Antibody Fv designs against a helix-turn-helix regulator

A glutamate stood out on one helix of the target, a helix-turn-helix transcriptional regulator from Enterobacterales, where both chains of the starting antibody Fv converged on it.

Target sequence: MNTISERLKQKRMELNLTQAQLAEKAGMKQQSIQQIEAGSTQRPRFLFELAAALQCDPLWLLYGKKRGSRAA

Starting Fv: VH: QVQLVQSGAEVKKPGASVKVSCKASGYDFTDGSIHWVRQAPGQGLEWMGRIFPGDGTTKYAPRLQDRVTMTRDTSTSTVYMELSSLRSEDTAVYYCARNFGRGPEYWGQGTTVTVSS VL: DVVMTQSPLSLPVTLGQPASISCKSSQSFNKNYIIYFINWFQQRPGQSPRRLIYWASNRDSGVPDRFSGSGSGTDFTLKISRVEAEDVGVYYCMQSLDEPYTFGQGTRLEIK

Backbone model:
């Protein structure tokens, strides 16, 4: 099952960002990133800033999409 | 209303240290980061580093990392920037600025530090 | 370090006319990025910097709509559609993709 924890970690690693670097870009504490990646937090407070730092759609980050089909 | 209020102007001799304070109000002090940016007379802006007040972690510009220290006091919602081994080229206005994840948005009023013999 | 190069450095403009300020980065940001971490600041004489634009093109709250930002890759632009007297000051771009954050040299806008 693809979770917000897995989506966040995947995007962070694709961008070559540490948790600290991602936290800085998103205006979050590093511990908050750790909590999301560990599965302790399901709904981050700074969703739009986090998605911007990860270069992704915030709704996809939060909920995922069932298939890879995307509108052009 | 988010406010950042800085300590007053300082005059220092070469070799001394200066510690500038930045008191935050109007938001949860542990959200986001506080950045320090300085501006020498007639010059542009130079990023010095930042601190996350929530856990105290810091990152400094490589040019300054041997001389700068940033700390915070959560009980007073205040961050501090200390610059040691001062030189005349450290004469500048020092700003603190709050970054909510979209870049430094809220800026303090600035603190003039003058280094002269 | 990423170098941000602004042009022009001095920009005299007639009241009511448009102005355009260029900012170019020494590193190519990925063209596929959804968000570019570019800010624009205005510094009026004797004042602290004020953010106008974040994420290259998003106008801050309370910033007049005559200000707009655009760009991608290495090239970013701040435009003022109709310059007003209150727009006098120095304008800085800044990148926040990589630490250390770096600013352009500044563009002094003056009314001629």
């Amino acid at each position: 099952m693809n979770t917000i924890s897995e989506r966040l970690k995947q995007k962070r690693m694709e961008l070559n960002l540490t948790q600290a670097q991602l936290a800085e870009k998103a205006g979050m504490k590093q511990q908050s990133i750790q909590q999301i990646e560990a599965g302790s937090t399901q709904r981050p407070r700074f969703l739009f800033e986090l998605a911007a730092a990860l270069q992704c759609d915030p709704l996809w980050l939060l909920y995922g999409k069932k298939r890879g089909s995307r509108a052009a | 209303q988010v406010q950042l209020v800085q300590s007053g102007a300082e005059v220092k001799k070469p070799g001394a240290s200066v510690k500038v304070s930045c008191k935050a109000s109007g938001y949860d002090f542990t959200d986001g980061s506080i950045h320090w940016v300085r501006q020498a007379p007639g010059q542009g802006l130079e990023w010095m580093g930042r601190i996350f007040p929530g856990d105290g972690t810091t990152k400094y510009a490589p040019r300054l990392q041997d001389r700068v220290t940033m700390t915070r006091d959560t009980s007073t919602s205040t961050v501090y920037m200390e610059l040691s081994s001062l030189r005349s080229e450290d004469t500048a206005v020092y700003y603190c600025a709050r970054n909510f994840g979209r870049g430094p948005e809220y800026w303090g009023q600035g603190t003039t530090v003058t280094v002269s013999s | 370090d990423v170098v941000m190069t602004q042009s022009p450095l001095s920009l005299p403009v007639t009241l009511g006319q448009p102005a355009s300020i260029s900012c170019k980065s020494s590193q190519s940001f990925n063209k596929n990025y959804i968000i570019y971490f570019i800010n624009w600041f205005q510094q009026r004489p004797g004042q602290s910097p004020r953010r106008l634009i974040y994420w290259a093109s998003n106008r801050d709250s309370g910033v007049p709509d005559r200000f707009s930002g655009s760009g991608s890759g290495t090239d970013f632009t701040l435009k003022i559609s109709r310059v007003e007297a209150e727009d006098v000051g120095v304008y800085y771009c800044m990148q926040s993709l990589d630490e250390p954050y770096t600013f352009g040299q500044g563009t002094r806008l003056e009314i001629k």

All structures and changes in binding below were predicted by computation, and none was measured. Numbering runs sequentially along each chain, not by an antibody scheme. Binder residues are marked heavy or light, and unmarked residues, such as that glutamate, Glu24, are the target's.

The first design combined light Phe37→Val with light Glu99→His. The CDR-L1 phenylalanine had rested on Ala52 and Ala53, and the CDR-L3 glutamate had sat near the like charge of Glu24. This binder was predicted to underperform the start by a wide margin. It could not be placed reliably on the target. Valine may have been too short to cover the alanines, but either replacement could have been responsible.

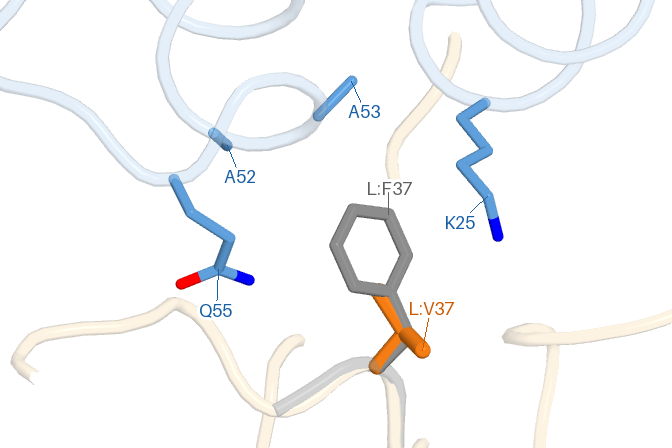
Light Phe37→Val laid onto the earlier pose near Ala52 and Ala53, with the old side chain gray, the new one orange and target residues blue. Only one of the repeated predictions is pictured each time, with dashes for its possible hydrogen bonds; the text follows the consensus of the predictions, so the two can differ.

Heavy Arg50→Tyr came with heavy Glu105→Asp. The CDR-H2 arginine had lain against Glu24 in a salt bridge, while the CDR-H3 glutamate had made no lasting contact. The pair enhanced predicted affinity, and this design became the current lead. Tyrosine still pressed on Glu24, the aspartate stayed out of contact, and heavy Phe100 now met Phe46. The salt bridge thus appeared dispensable, although neither replacement could be credited alone.

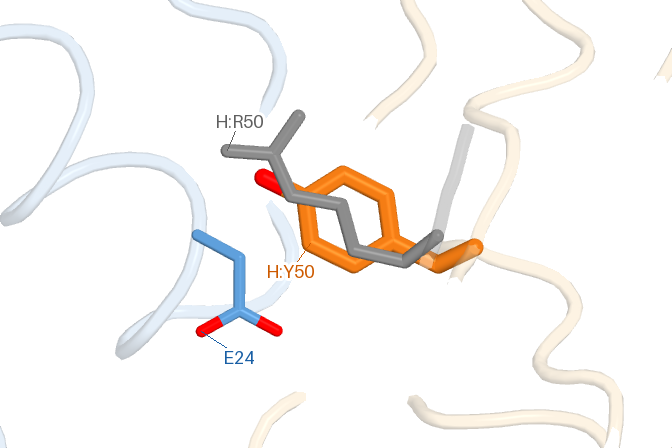
Heavy Arg50→Tyr beside target Glu24.

Heavy Asp55→Tyr changed a CDR-H2 residue that had only grazed Lys29. Modelling suggested that it hindered recognition relative to the current lead. The ring reached Gln30 and Gln31, and heavy Thr30 and heavy Asp31 engaged Lys29, but heavy Phe52 left Gly27 and Met28 for Ala23. The added bulk may have shifted the binder into a poorer fit.

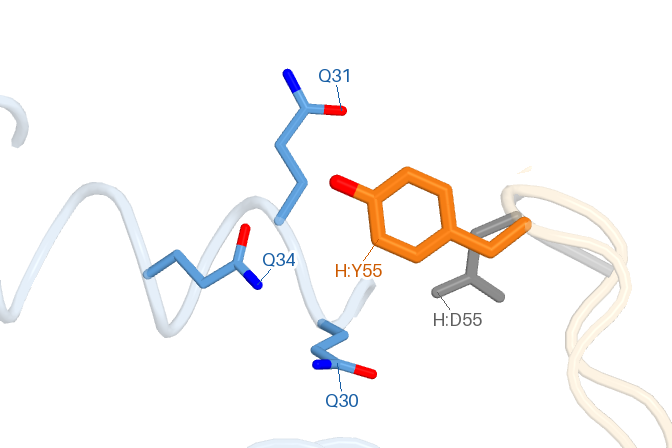
Heavy Asp55→Tyr near Gln30, Gln31 and Gln34, with the old binder laid onto the new pose.

Light Lys31→Pro was paired with light Tyr101→Thr. The CDR-L1 lysine had lacked a stable contact, whereas the CDR-L3 tyrosine had leaned on Glu24 and hydrogen-bonded to it. The binder ended up with better predicted binding and became the current lead. Neither new residue held onto the target, so the contacts did not explain the gain. Proline might have stiffened CDR-L1, but it was not tried alone.

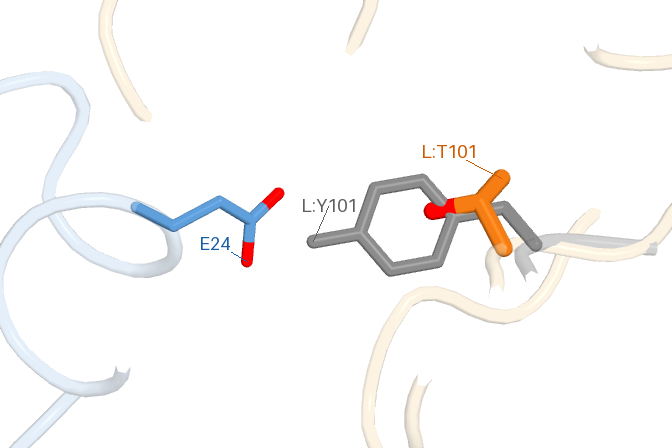
Light Tyr101→Thr with target Glu24.

Light Asp98→Tyr replaced a CDR-L3 aspartate that had brushed Lys25. This binder was predicted to underperform the current lead. Tyrosine found no steady partner. Light Trp55 gained Phe48, but heavy Phe52 lost Lys29, light Tyr33 lost Leu15, and light Phe37 lost Lys25. The aspartate may have offered a useful attraction to the lysine, since charges act beyond direct contact.

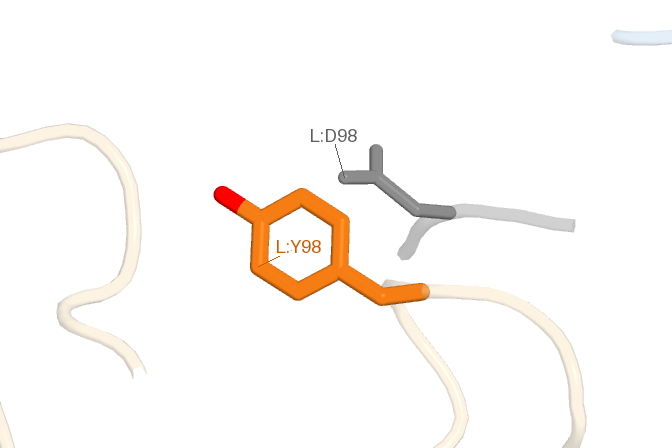
Light Asp98→Tyr, with no target residue near enough to draw.

Heavy Thr30→Ala trimmed a CDR-H1 side chain at the fringe of Lys29. The replacement was about neutral for predicted affinity and was not kept. Alanine touched Lys29 just as faintly, suggesting that the threonine hydroxyl had contributed little.

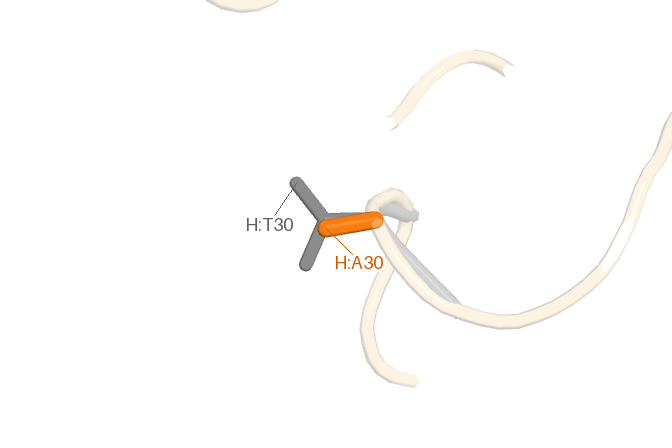
Heavy Thr30→Ala, with no target residue near enough to draw.

Heavy Gly32→Ser and heavy Phe52→Ile were made together. The CDR-H1 glycine had skimmed Gly27, and the CDR-H2 ring had spread across Glu24, Gly27, Met28 and Lys29. Modelling suggested that the pair greatly hindered recognition. Isoleucine kept only Glu24, and new hydrogen bonds to that residue from heavy Ser33 and heavy His35 did not compensate. A branched side chain may have fitted poorly, or serine may have disturbed a backbone shape that glycine allowed.

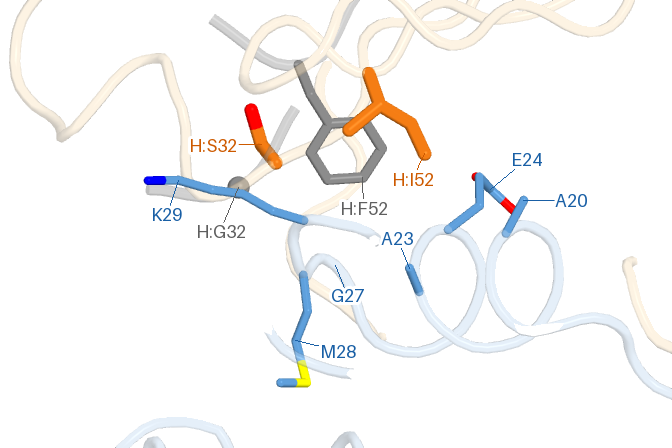
Heavy Phe52→Ile and heavy Gly32→Ser near Glu24, Gly27, Met28 and Lys29.

Heavy Arg102→Asn was combined with light Glu99→Gln. The CDR-H3 arginine had lain along Glu49 and paired with its charge, while the light-chain glutamate still sat close to Glu24. The binder ended up with far worse predicted binding, and no dependable pose emerged. Glutamine should have eased repulsion from Glu24, which made the lost salt bridge the likelier cause, though the two effects were not separated.

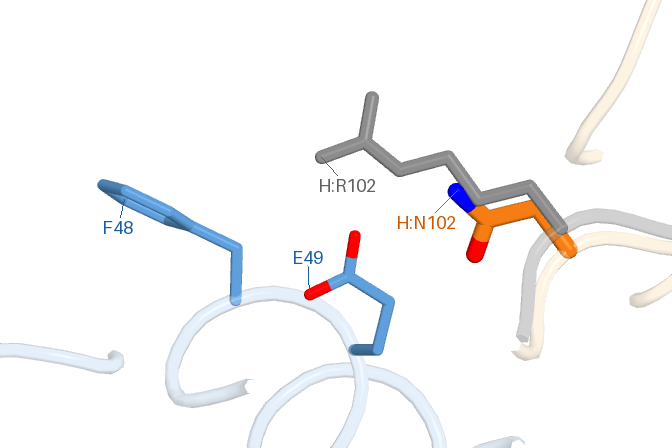
Heavy Arg102→Asn laid onto the earlier pose beside Phe48 and Glu49.

Heavy Asp31→Asn in CDR-H1 came with heavy Phe100→Gly in CDR-H3. Both old residues had touched Phe46, and the aspartate had formed a salt bridge with Arg45. This binder was predicted to fall far short of the current lead. Asparagine rested on Lys29 and Phe46 without the bridge, and glycine scarcely reached Ala26, Gly27 and Glu49. Heavy Ser33 and heavy His35 again bonded to Glu24, but losing both a charge pair and an aromatic contact probably outweighed that.

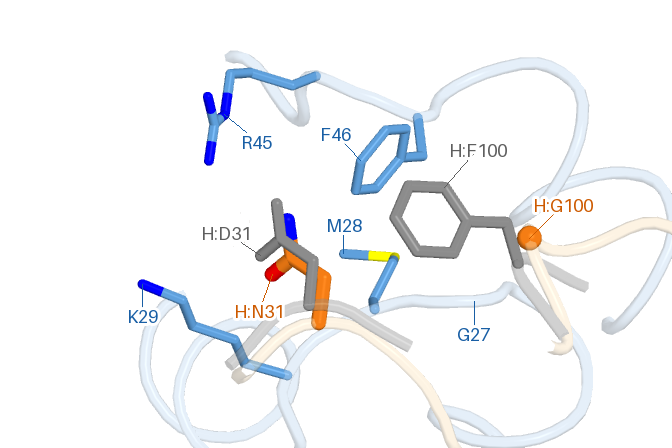
Heavy Asp31→Asn and heavy Phe100→Gly near Lys29, Arg45 and Phe46, with the old binder laid onto the new pose.

Light Phe37→Tyr added a hydroxyl to the ring that had covered Lys25, Ala52 and Ala53. The replacement reduced predicted affinity. Tyrosine kept those contacts and hydrogen-bonded to the Ala53 backbone, while heavy Gly32 gained a backbone bond with Gly27. The contacts therefore did not account for the loss. Stripping water from the hydroxyl may have cost more than its new bond returned.

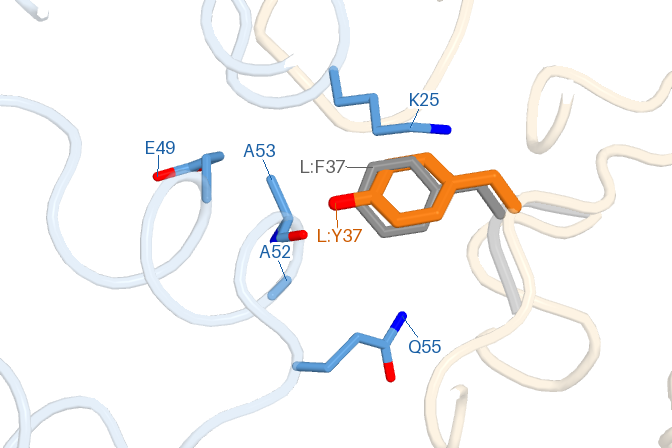
Light Phe37→Tyr among Lys25, Ala52 and Ala53.

Light Leu97→Phe enlarged a CDR-L3 residue whose backbone had hydrogen-bonded to Lys25. Modelling suggested that it hindered recognition. The bond survived, but surrounding contacts shifted just as they had with light Asp98→Tyr, including the parting of light Phe37 from Lys25. An added ring in this stretch seemed to unsettle packing elsewhere.

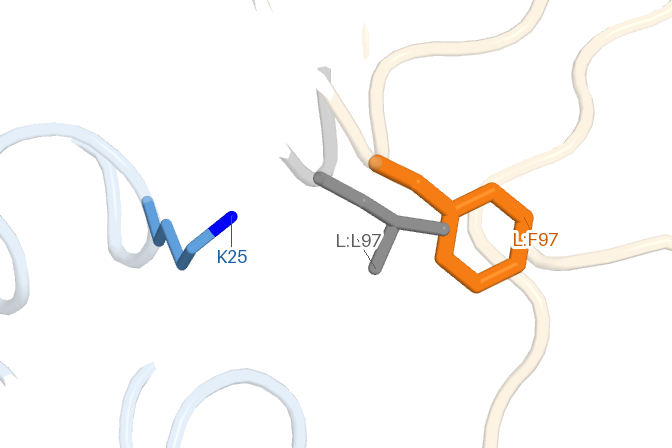
Light Leu97→Phe beside target Lys25.

Heavy Phe52→Met exchanged the ring spanning Glu24, Gly27, Met28 and Lys29 for a flexible, unbranched chain. The binder ended up with better predicted binding and became the current lead. Methionine settled on Ala23 and Glu24. Heavy Asp28 and heavy Asp31 gained salt bridges to Lys29, and heavy Gly32 bonded backbone to backbone with Gly27. Methionine may have let CDR-H1 close on the target loop. Isoleucine had also vacated that loop without these gains, perhaps because of its branching or the accompanying serine.

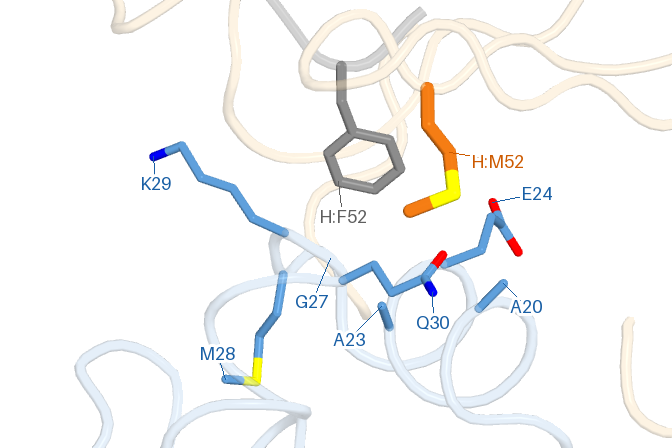
Heavy Phe52→Met near Ala23, Glu24, Gly27, Met28 and Lys29.

Heavy Arg102→Tyr replaced the arginine that had lain against Glu49 in a salt bridge. This binder was predicted to underperform the current lead severely. Tyrosine touched Glu49 and hydrogen-bonded to it, but heavy Phe100 lost Phe46, light Phe37 lost Lys25, and light Trp55 lost Glu49. A neutral hydrogen-bond donor apparently could not stand in for the positive charge, consistent with the earlier asparagine design.

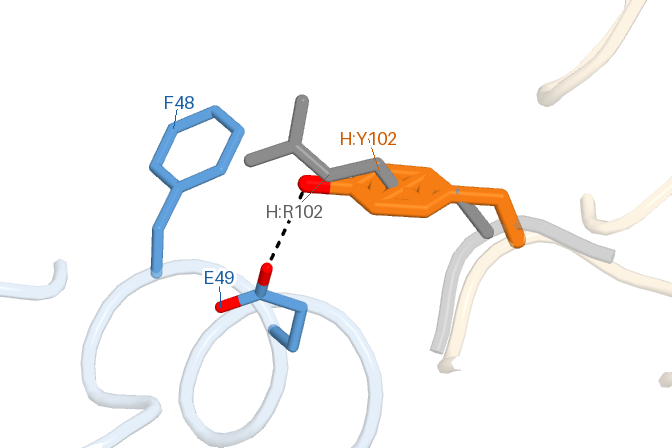
Heavy Arg102→Tyr beside Phe48 and Glu49.

Heavy Gly32→Val was paired with light Tyr33→Thr. The glycine had bonded to the Gly27 backbone, and the CDR-L1 tyrosine had rested on Leu15 and Gln55. The replacements sharply reduced predicted affinity. Valine pressed on Gly27 without the hydrogen bond, and threonine hardly reached Gln55. The heavy Asp28 bridge to Lys29 and the light Leu97 bond to Lys25 also disappeared. Valine probably wedged the backbones apart, though the smaller threonine may have contributed.

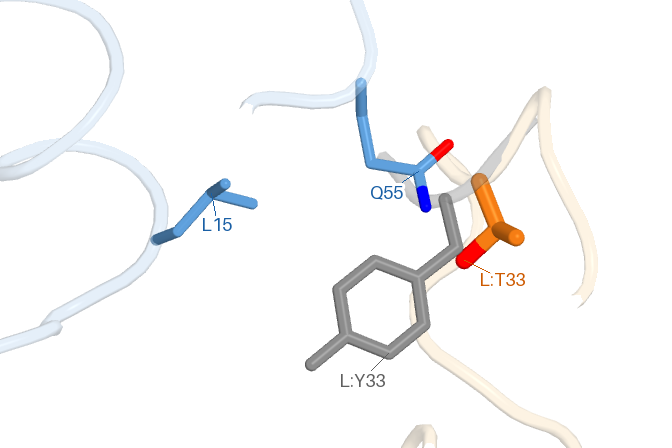
Light Tyr33→Thr with Leu15 and Gln55.

Heavy Ser33→Tyr came with a repeat of light Phe37→Tyr. The CDR-H1 serine had touched and hydrogen-bonded to Glu24, and the phenylalanine had covered Lys25, Ala52 and Ala53. Modelling suggested that the pair hindered recognition. Heavy Tyr33 turned to Gly27 and the Met28 backbone, while light Tyr37 kept Ala52 and bonded to the Ala53 backbone. The Lys29 salt bridges and the heavy Gly32 bond were lost, possibly through crowding. Since the light replacement had already fared worse alone, the heavy one's share remained unclear.

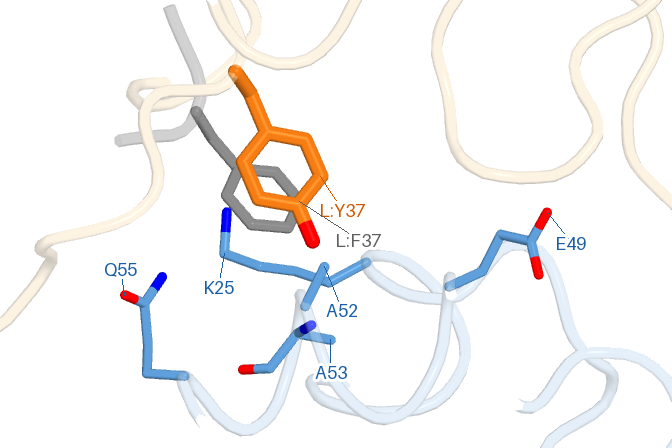
Light Phe37→Tyr near Lys25, Ala52 and Ala53.

Light Tyr33→Leu replaced the ring lying on Leu15 and Gln55. The binder ended up with about the same predicted binding, and the current lead was retained. Leucine kept Gln55 and light Ile34 gained Cys56, while light Trp55 lost Phe48 and light Leu97 lost its bond to Lys25. A sizeable nonpolar side chain seemed sufficient here.

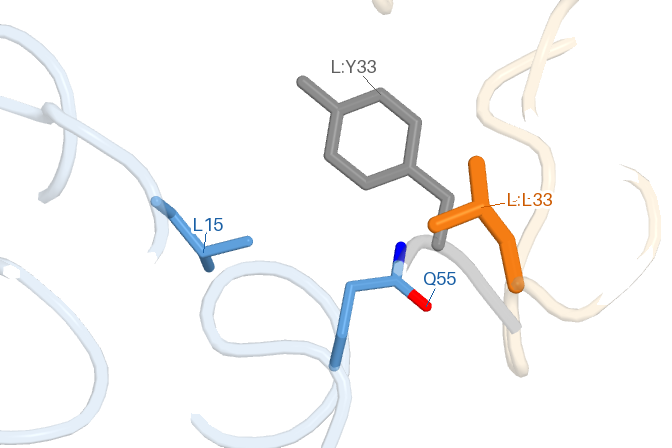
Light Tyr33→Leu with Leu15 and Gln55.

Heavy Tyr50→Asp was combined with heavy Phe100→Gly. The old rings had rested on Glu24 and Phe46, respectively. This binder was predicted to trail far behind the current lead. Aspartate put a like charge beside Glu24, which gained a salt bridge to heavy Lys59 but lost its bonds to heavy Ser33 and heavy His35. Glycine no longer reached Phe46. Repulsion and lost aromatic packing were both plausible causes.

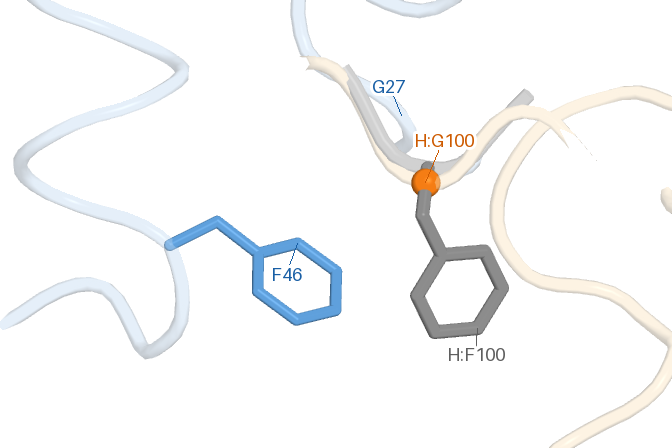
Heavy Phe100→Gly near Gly27 and Phe46.

The best design carried heavy Arg50→Tyr, heavy Phe52→Met, heavy Glu105→Asp, light Lys31→Pro and light Tyr101→Thr. It was predicted to bind far better than the start, with a confidently modelled interface.

Final Fv: VH: QVQLVQSGAEVKKPGASVKVSCKASGYDFTDGSIHWVRQAPGQGLEWMGYIMPGDGTTKYAPRLQDRVTMTRDTSTSTVYMELSSLRSEDTAVYYCARNFGRGPDYWGQGTTVTVSS VL: DVVMTQSPLSLPVTLGQPASISCKSSQSFNPNYIIYFINWFQQRPGQSPRRLIYWASNRDSGVPDRFSGSGSGTDFTLKISRVEAEDVGVYYCMQSLDEPTTFGQGTRLEIK

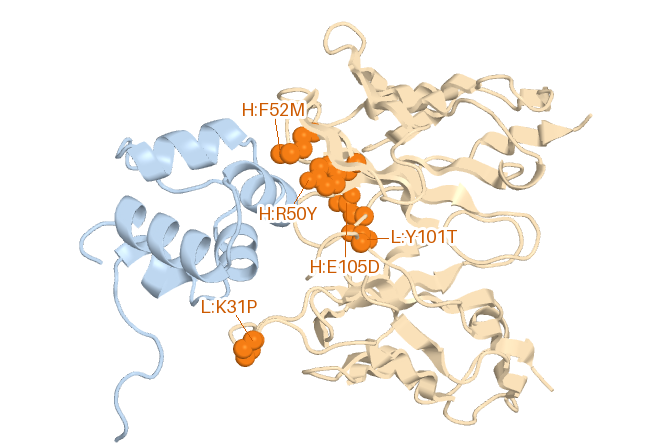
The final complex, with the target pale blue, the binder pale orange and side chains that differ from the start as orange spheres.

Around Glu24, the predictions favored a pocket of hydrogen bonds from heavy Ser33, heavy His35 and heavy Asn99, lined by aromatic heavy Tyr50 and flexible heavy Met52, with no salt bridge required. Elsewhere they favored complementary charges: heavy Arg102 against Glu49, heavy Asp28 against Lys29, and heavy Asp31 against Lys29 and Arg45. They also favored heavy Gly32 for close approach to Gly27, heavy Phe100 on Phe46, and light Phe37 and light Trp55 on the helix bearing Ala52, with light-chain backbone bonds holding Lys25 and Gln55. Heavy position 30 accepted alanine, and light position 33 accepted leucine.

The predictions argued against neutralizing heavy Arg102, adding a hydroxyl to light Phe37, or placing rings at heavy position 55 and light positions 97 and 98. With less certainty, because the replacements came in pairs, they disfavored enlarging heavy Gly32, stripping heavy Phe100 of its ring, and putting an acid at heavy position 50 beside Glu24.